# Fitting a nanobody to a DUF952 protein

The surface this nanobody covers is formed by a helix near the target's N-terminus, the loop that follows it, and the C-terminal strand with the residues leading into it. The target is a DUF952 domain-containing protein from Spirosomataceae.

Target sequence: MATIYHITTKDWWATFENLDYYESPTFNEETFIHLSTTEQVSGVLERYYAGQTNLLKLHVDTEKLSAALKYEQATNNEYFPHLYGRLNKSAVLVVEFI

Starting nanobody: DVQLVESGGGLVQAGGSLRLSCAASGFTLSDYSVYWGRQAPGKGREWVSGIIRHTGILAYASSVKGRFTISRDNAKNTLYLQMNNLKPEDTALYYCVKAKNPDFGFNFDFDAGYYWGQGTQVTVSS

Computed backbone of the complex, before any changes:
């Protein structure tokens, strides 16, 4: 089992409360959801979420994803997991309050 | 009528374990989002862990993730919190909490949308 992560806000997550799926705020523009490996999470928090509160870290099981997962080169020439489709909530193991 | 009765608190040394129980009556536990909350001396209330009704997704505060495990036994209508590797910072009054509306999901609002139990005291000595 390989676990990857998604950072979102409490308020945004709540808009999908009663749905079986989740979409990131930029999903409609980018067509994929940004995810992070364990080692990438701290950098994501620093670059994009510094000073923000009410954040959630979603723990995602890569083996349970229904959409295609691709590791593509992005920030700092690192390969980041990109999910091309909605995040099925059955793949979300844990919601962590950070 | 809705009742939430917590038990299992006590005094424990740092590094120790406790298992909290919440006996629920007046409603079916699996029909609602249910939570553990806590209040440390001189601090506000905070969410510790929860089970989200719609998906069954487990939720944890970062301060307890990997040390605490929430679970429920639907046959006994009981919610549990297994607390391992306890730290002095975990000292608090621990509450069992039920969303009033079955459609209420997980959130951090502490207003009138929830039933809170009386609490069980956990004290972790160094």
């Amino acid at each position: 089992m390989a676990t990857i992560y998604h950072i979102t806000t409490k308020d945004w997550w709540a808009t999908f409360e009663n749905l079986d799926y989740y979409e990131s705020p930029t999903f409609n523009e980018e067509t994929f959801i940004h995810l992070s490996t364990t080692e990438q999470v701290s950098g994501v928090l620093e670059r994009y979420y510094a000073g923000q509160t009410n954040l959630l870290k979603l723990h995602v099981d890569t083996e349970k994803l229904s959409a295609a997962l691709k590791y593509e080169q992005a920030t700092n020439n690192e390969y980041f997991p990109h999910l091309y489709g909605r995040l099925n909530k059955s793949a979300v193991l844990v919601v962590e309050f950070i | 009528d809705v009742q939430l009765v917590e038990s299992g608190g006590g005094l424990v040394q740092a590094g120790g374990s406790l298992r909290l129980s919440c006996a629920a009556s007046g409603f079916t536990l699996s029909d609602y989002s249910v939570y553990w909350g806590r209040q440390a001396p001189g601090k506000g209330r905070e969410w510790v862990s929860g089970i989200i009704r719609h998906t069954g997704i487990l939720a944890y505060a970062s301060s307890v993730k990997g040390r605490f495990t929430i679970s429920r036994d639907n046959a006994k209508n009981t919610l549990y919190l297994q607390m391992n590797n306890l730290k002095p910072e975990d000292t608090a009054l621990y509450y069992c909490v039920k969303a009033k509306n079955p459609d209420f999901g997980f959130n951090f609002d502490f207003d009138a949308g929830y039933y809170w139990g009386q609490g069980t005291q956990v004290t972790v000595s160094s």

Nothing here is measured: the structures are predictions, and each outcome comes from comparing modelled interfaces. Residues are numbered sequentially along each chain, without an antibody numbering scheme. Changes are always in the binder, and each design is compared with the reference, the best design so far.

## Along the target's last strand

What do I57V in CDR2 and F108Y in CDR3 do to the starting design?

Result: Computed binding goes down. In the reference, I57 rests against target K89, V92 and V94, and F108 against target K10, L56 and F97. Valine shortens one side chain and tyrosine adds a hydroxyl to the other. The model cannot place this design reliably, so neither change can be singled out.

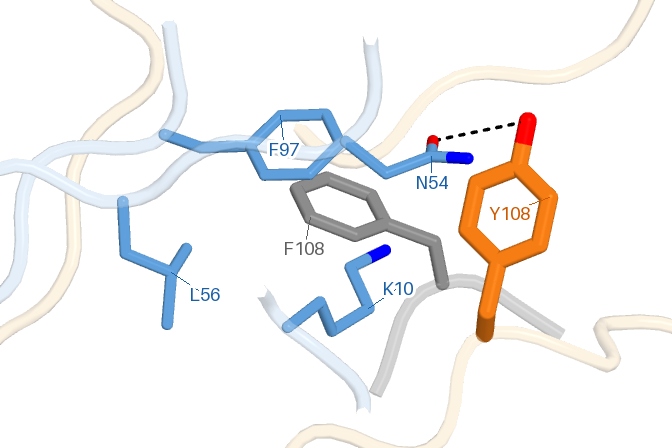
F108Y near target K10, N54, L56 and F97, with the old side chain gray, the new one orange and the target's residues blue. Only one of the repeated predictions is pictured each time, with dashes for its possible hydrogen bonds; only those that persist from model to model count as bonds in the text.

How does L58P in CDR2 fare together with F108M?

Result: The design is less likely to bind, by the model, and its position is uncertain. The backbone of L58 hydrogen-bonds to that of target V95. Proline lacks an amide hydrogen and may distort this pairing, while methionine replaces the ring that lay on target F97.

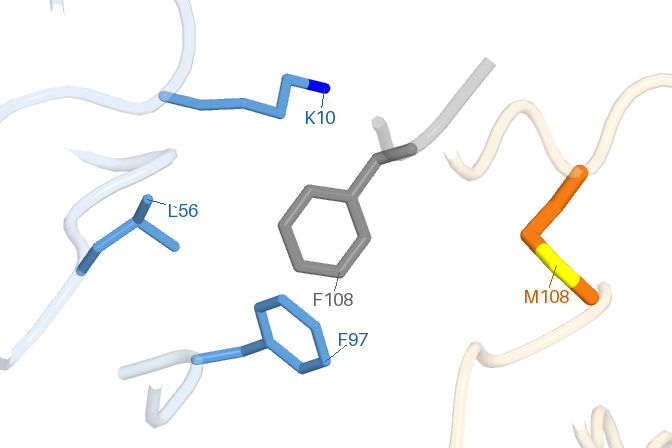
F108M, overlaid on the reference pose, with target K10, L56 and F97.

## Between the helix, loop and strand

What follows from I52F in CDR2 and D103K in CDR3?

Result: Computed binding rises sharply, and this design becomes the reference. I52 only grazed target E17, whereas F52 packs against target W13 and V95. Binder S33 and R53 gain hydrogen bonds to target E17 and N18 respectively, and binder H54 reaches target L19. K103 stays as marginal as D103 was. The ring bridging two hydrophobic residues is the likelier cause, though lysine could also suit the acidic E17 nearby.

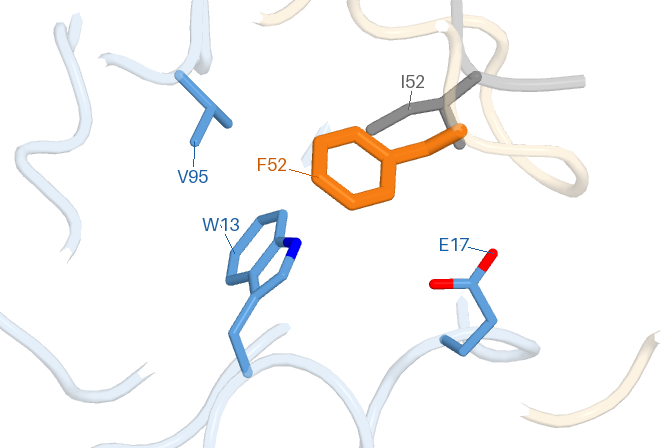
I52F beside target W13, E17 and V95.

With F52 in place, what about I57V, N107Y and F108Y?

Result: Computed binding falls steeply, with no dependable pose. In the reference, I57 also touches target W13, N107 brushes target D11, and F108 lies against target K10 and N54. I57V and F108Y again appear together in a weaker prediction, but their shares remain unknown.

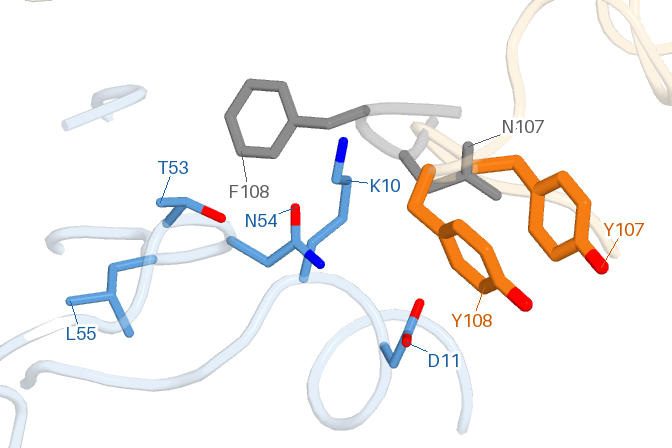
F108Y and N107Y, overlaid on the reference pose, near target K10, D11 and N54.

What happens with S33G in CDR1, R53L in CDR2 and F106I in CDR3?

Result: Computed binding stays about level, and the reference is kept. G33 loses the serine's hydrogen bond to target E17. L53 keeps the backbone bond to E17 but loses the bond to target N18. I106 holds target K10 and F97 while giving up L56. These losses are either cheap or offset within the trio.

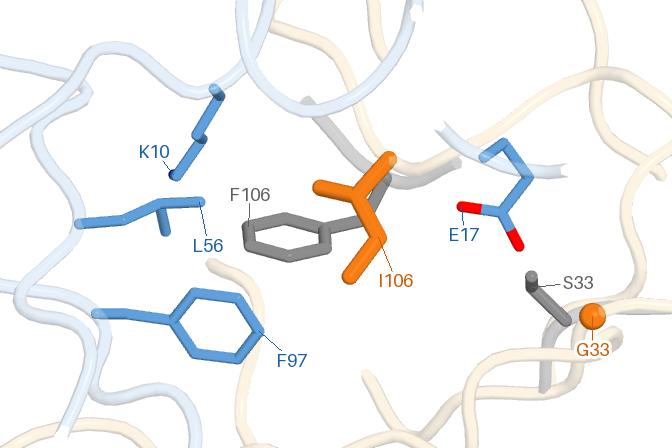
F106I and S33G with target K10, E17, L56 and F97.

How does CDR2 respond to R53Y, H54L and I57E?

Result: By the model, binding is far less likely, and no clear pose emerges. R53 and H54 had hydrogen-bonded to target N18, and H54 to target D20 as well. Leucine's side chain can form neither bond. Glutamate also brings a charge to the largely hydrophobic patch where I57 met target W13, V92 and V94, so several explanations are plausible.

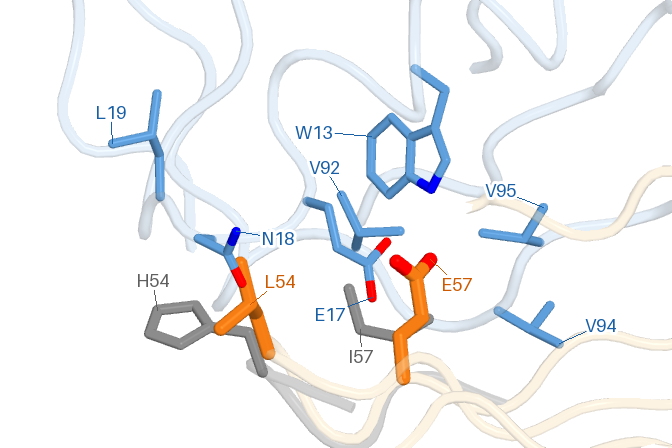
I57E and H54L, overlaid on the reference pose, among target W13, N18, L19, V92 and V94.

What is the effect of F52L with N107G?

Result: Computed binding drops. L52 still meets target W13 but no longer reaches V95, suggesting that leucine is too small to span the gap. G107 loses the asparagine's faint touch on target D11. Binder F106 picks up target V95, while binder Y60 loses target V94.

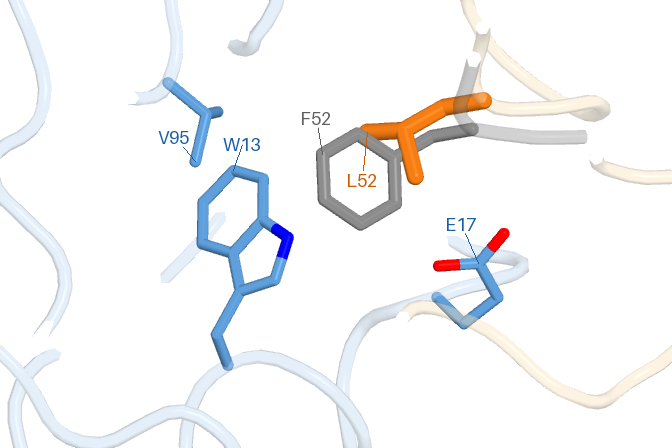
F52L beside target W13, E17 and V95.

And F52I with R53I?

Result: This design is much less likely to bind, by the model. Neither isoleucine keeps a stable contact, where F52 had covered target W13 and V95 and R53 had bonded to target E17 and N18. Binder S33 also loses E17, and binder H54 comes off target N18 and L19. This roughly undoes the gains that arrived with F52, suggesting that the ring helps seat its neighbours.

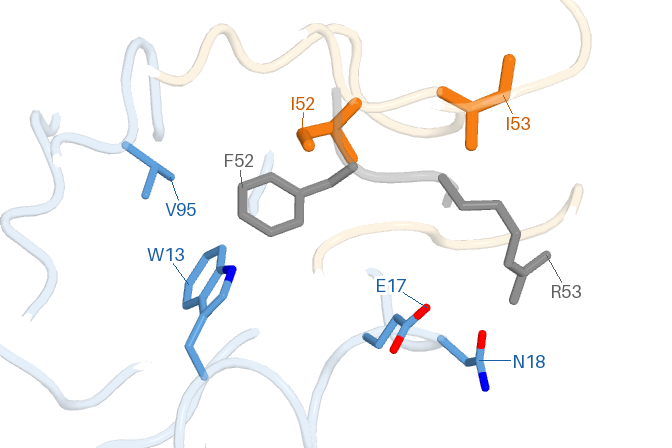
F52I and R53I with target W13, E17, N18 and V95.

## The helix and the strand edge

What do F106I and N107G do as a pair?

Result: Computed binding goes up, making this the new reference. F106 lay against target K10, L56 and F97, whereas I106 keeps only F97. G107 skims target K10 and D11, much as N107 skimmed D11. The contacts do not explain the gain, though glycine may let CDR3 bend more comfortably. Since N107G is compatible with improvement, F52L looks the likelier cause of their earlier joint decline.

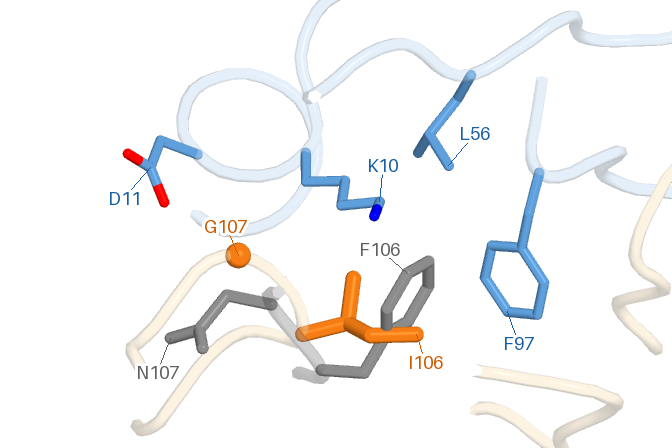
F106I and N107G near target K10, D11, L56 and F97.

Where do F52R and L58Q lead?

Result: Computed binding goes far down, and the model finds no convincing placement. Arginine puts a flexible, charged side chain where F52 packed on target W13 and V95. Glutamine could in principle keep the backbone bond from L58 to V95, but its own effect is not separated here.

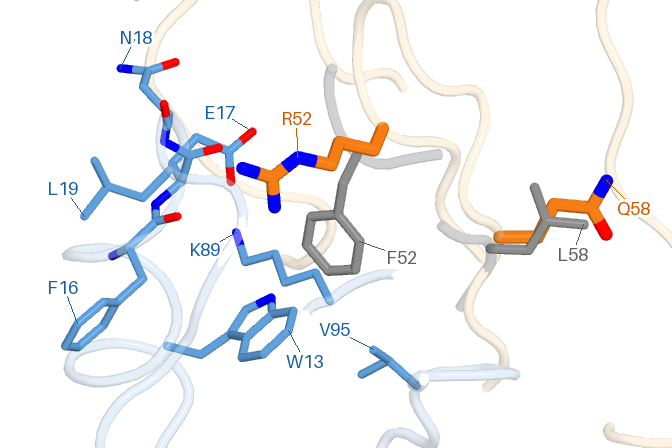
F52R and L58Q, overlaid on the reference pose, near target W13, E17, K89 and V95.

What if L58D is combined with G107N?

Result: The model makes binding much less likely and leaves the pose unresolved. G107 had only light contact with target K10 and D11, and asparagine sat there in earlier well-placed designs. Suspicion therefore falls more on aspartate, which favours strand geometry less than leucine and may upset the pairing with target V95.

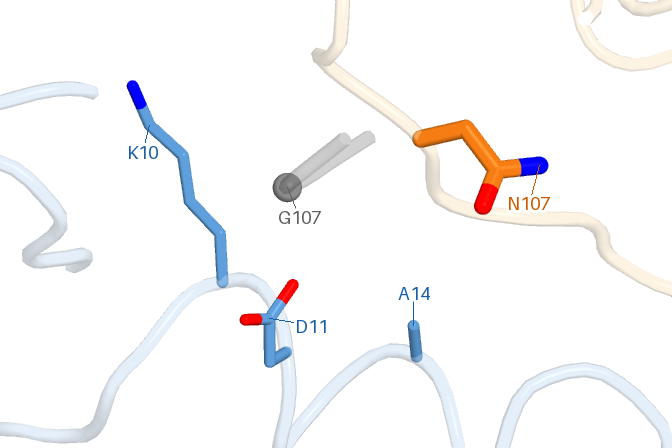
G107N, overlaid on the reference pose, with target K10, D11 and A14.

## Around target W13 and E17

How do F52A and G105F, in CDR2 and CDR3, work together?

Result: There is a large fall in computed binding. A52 makes none of the ring's contacts with target W13 and V95. F105 reaches target E17, where glycine had no lasting contact, but binder S33 loses E17, H54 loses target L19, and I57 loses W13. A ring at binder position 105 apparently cannot stand in for one at 52.

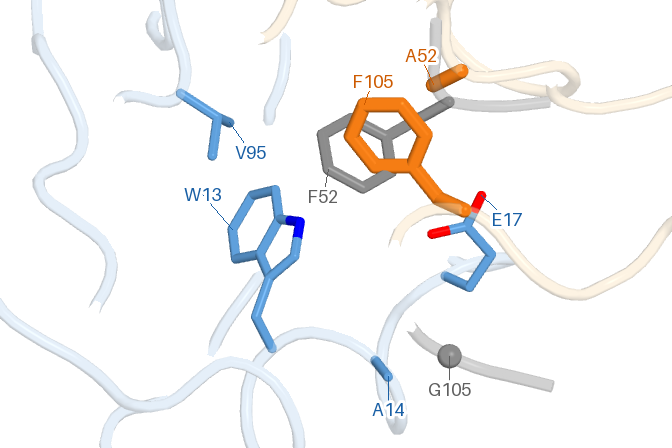
F52A and G105F with target W13, A14, E17 and V95.

What comes of F52L alongside H54R?

Result: Computed binding sinks a long way. L52 again touches target W13 without V95. R54 contacts target N18 but lacks the histidine's packing on L19 and hydrogen bond to D20, despite a charge that might suit aspartate. Binder I57 slips off target W13 and K89, and new contacts from binder I106 to target W13 and L56 seem not to compensate.

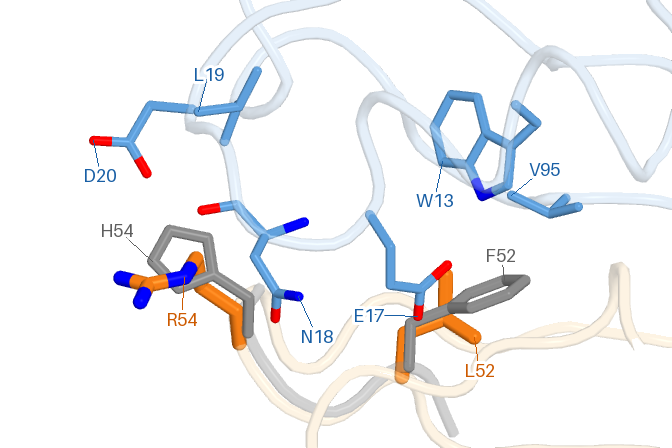
H54R and F52L with target W13, N18, L19, D20 and V95.

What about L58N with G105I?

Result: Binding becomes far less likely, by the model, which settles on no firm pose. Asparagine, like aspartate, may weaken the strand pairing between L58 and target V95. G105 made no regular contact, but a branched side chain there could restrict the loop.

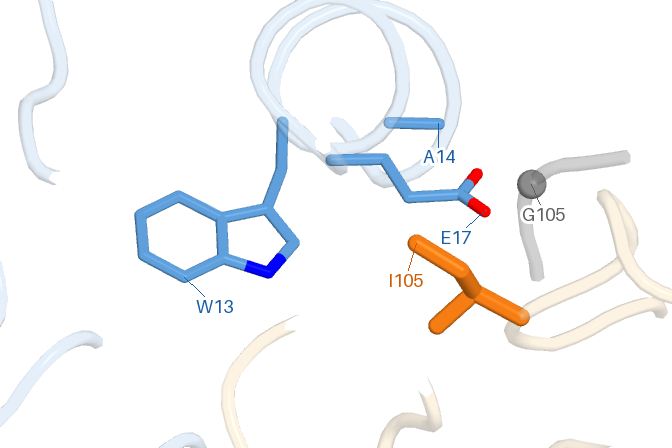
G105I, overlaid on the reference pose, near target W13, A14 and E17.

## CDR3 and its CDR2 neighbours

What do N101D, K103N and F108A, all in CDR3, produce?

Result: Computed binding improves, and the design takes over as the reference. K103 had no settled contact, whereas N103 packs against target N18 and hydrogen-bonds to it. F108 by now only brushed target D11, and A108 bonds to it through the backbone. Position 101 stays clear of the target. Binder W47 gains target K10, and binder H54 adds bonds to target E17 and N18. Smaller side chains may let the loop sit closer, though no one change can take the credit.

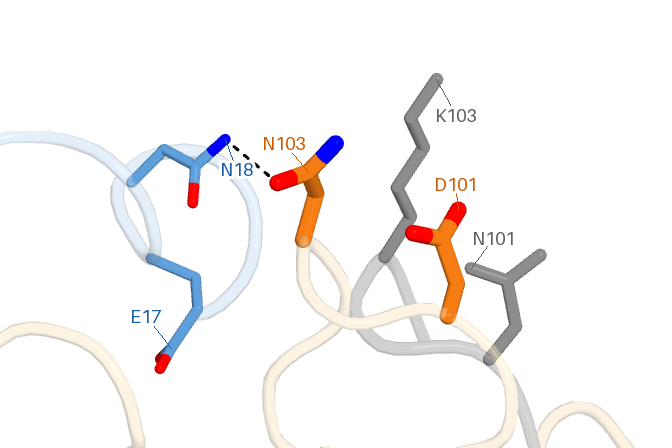
K103N and N101D with target E17 and N18.

How does I57M fare with F104V?

Result: Computed binding goes down heavily. M57 keeps target W13, K89 and V92 but trades V94 for V95. V104 loses the phenylalanine's slight contact with target E17. Binder S33 and R53 lose their bonds to E17, although I106 gains one, and binder W47 leaves target K10. Either change could have shifted the loops.

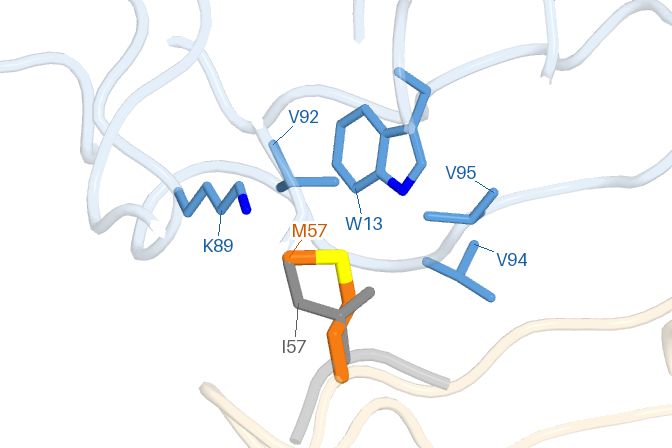
I57M among target W13, K89, V92, V94 and V95.

## What this target wants

The best design overall carries I52F, N101D, D103N, F106I, N107G and F108A relative to the start. Its computed binding is far higher, and its interface is predicted with confidence.

Final nanobody: DVQLVESGGGLVQAGGSLRLSCAASGFTLSDYSVYWGRQAPGKGREWVSGIFRHTGILAYASSVKGRFTISRDNAKNTLYLQMNNLKPEDTALYYCVKAKDPNFGIGADFDAGYYWGQGTQVTVSS

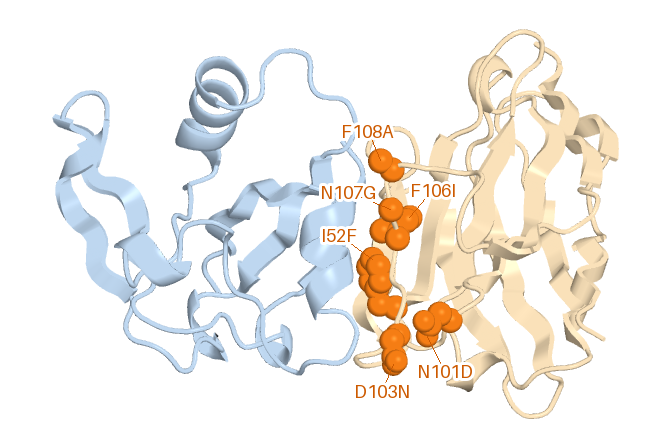
The final complex, with the target pale blue, the binder pale orange and side chains that differ from the start as orange spheres.

The predictions favor a strand-like edge on the binder, with the backbones of L58, Y60 and S62 paired to target V95 and F97. Beside it, they favor phenylalanine at binder position 52 to span target W13 and V95, and isoleucine at 57 against target W13, K89, V92 and V94.

The target's E17 to D20 loop suits polar partners, notably binder H54 and N103. Binder S33 and R53 also bond there but appear more negotiable. Near target K10, D11 and F97, the predictions favor a compact CDR3 stretch of I106, G107 and A108.

The changes to avoid are smaller or charged residues at binder position 52, proline or polar residues at 58, replacements for H54 or I57, and bulk at 105. Each was tried only alongside other changes, so these cautions are inferences, best supported at positions 52 and 58.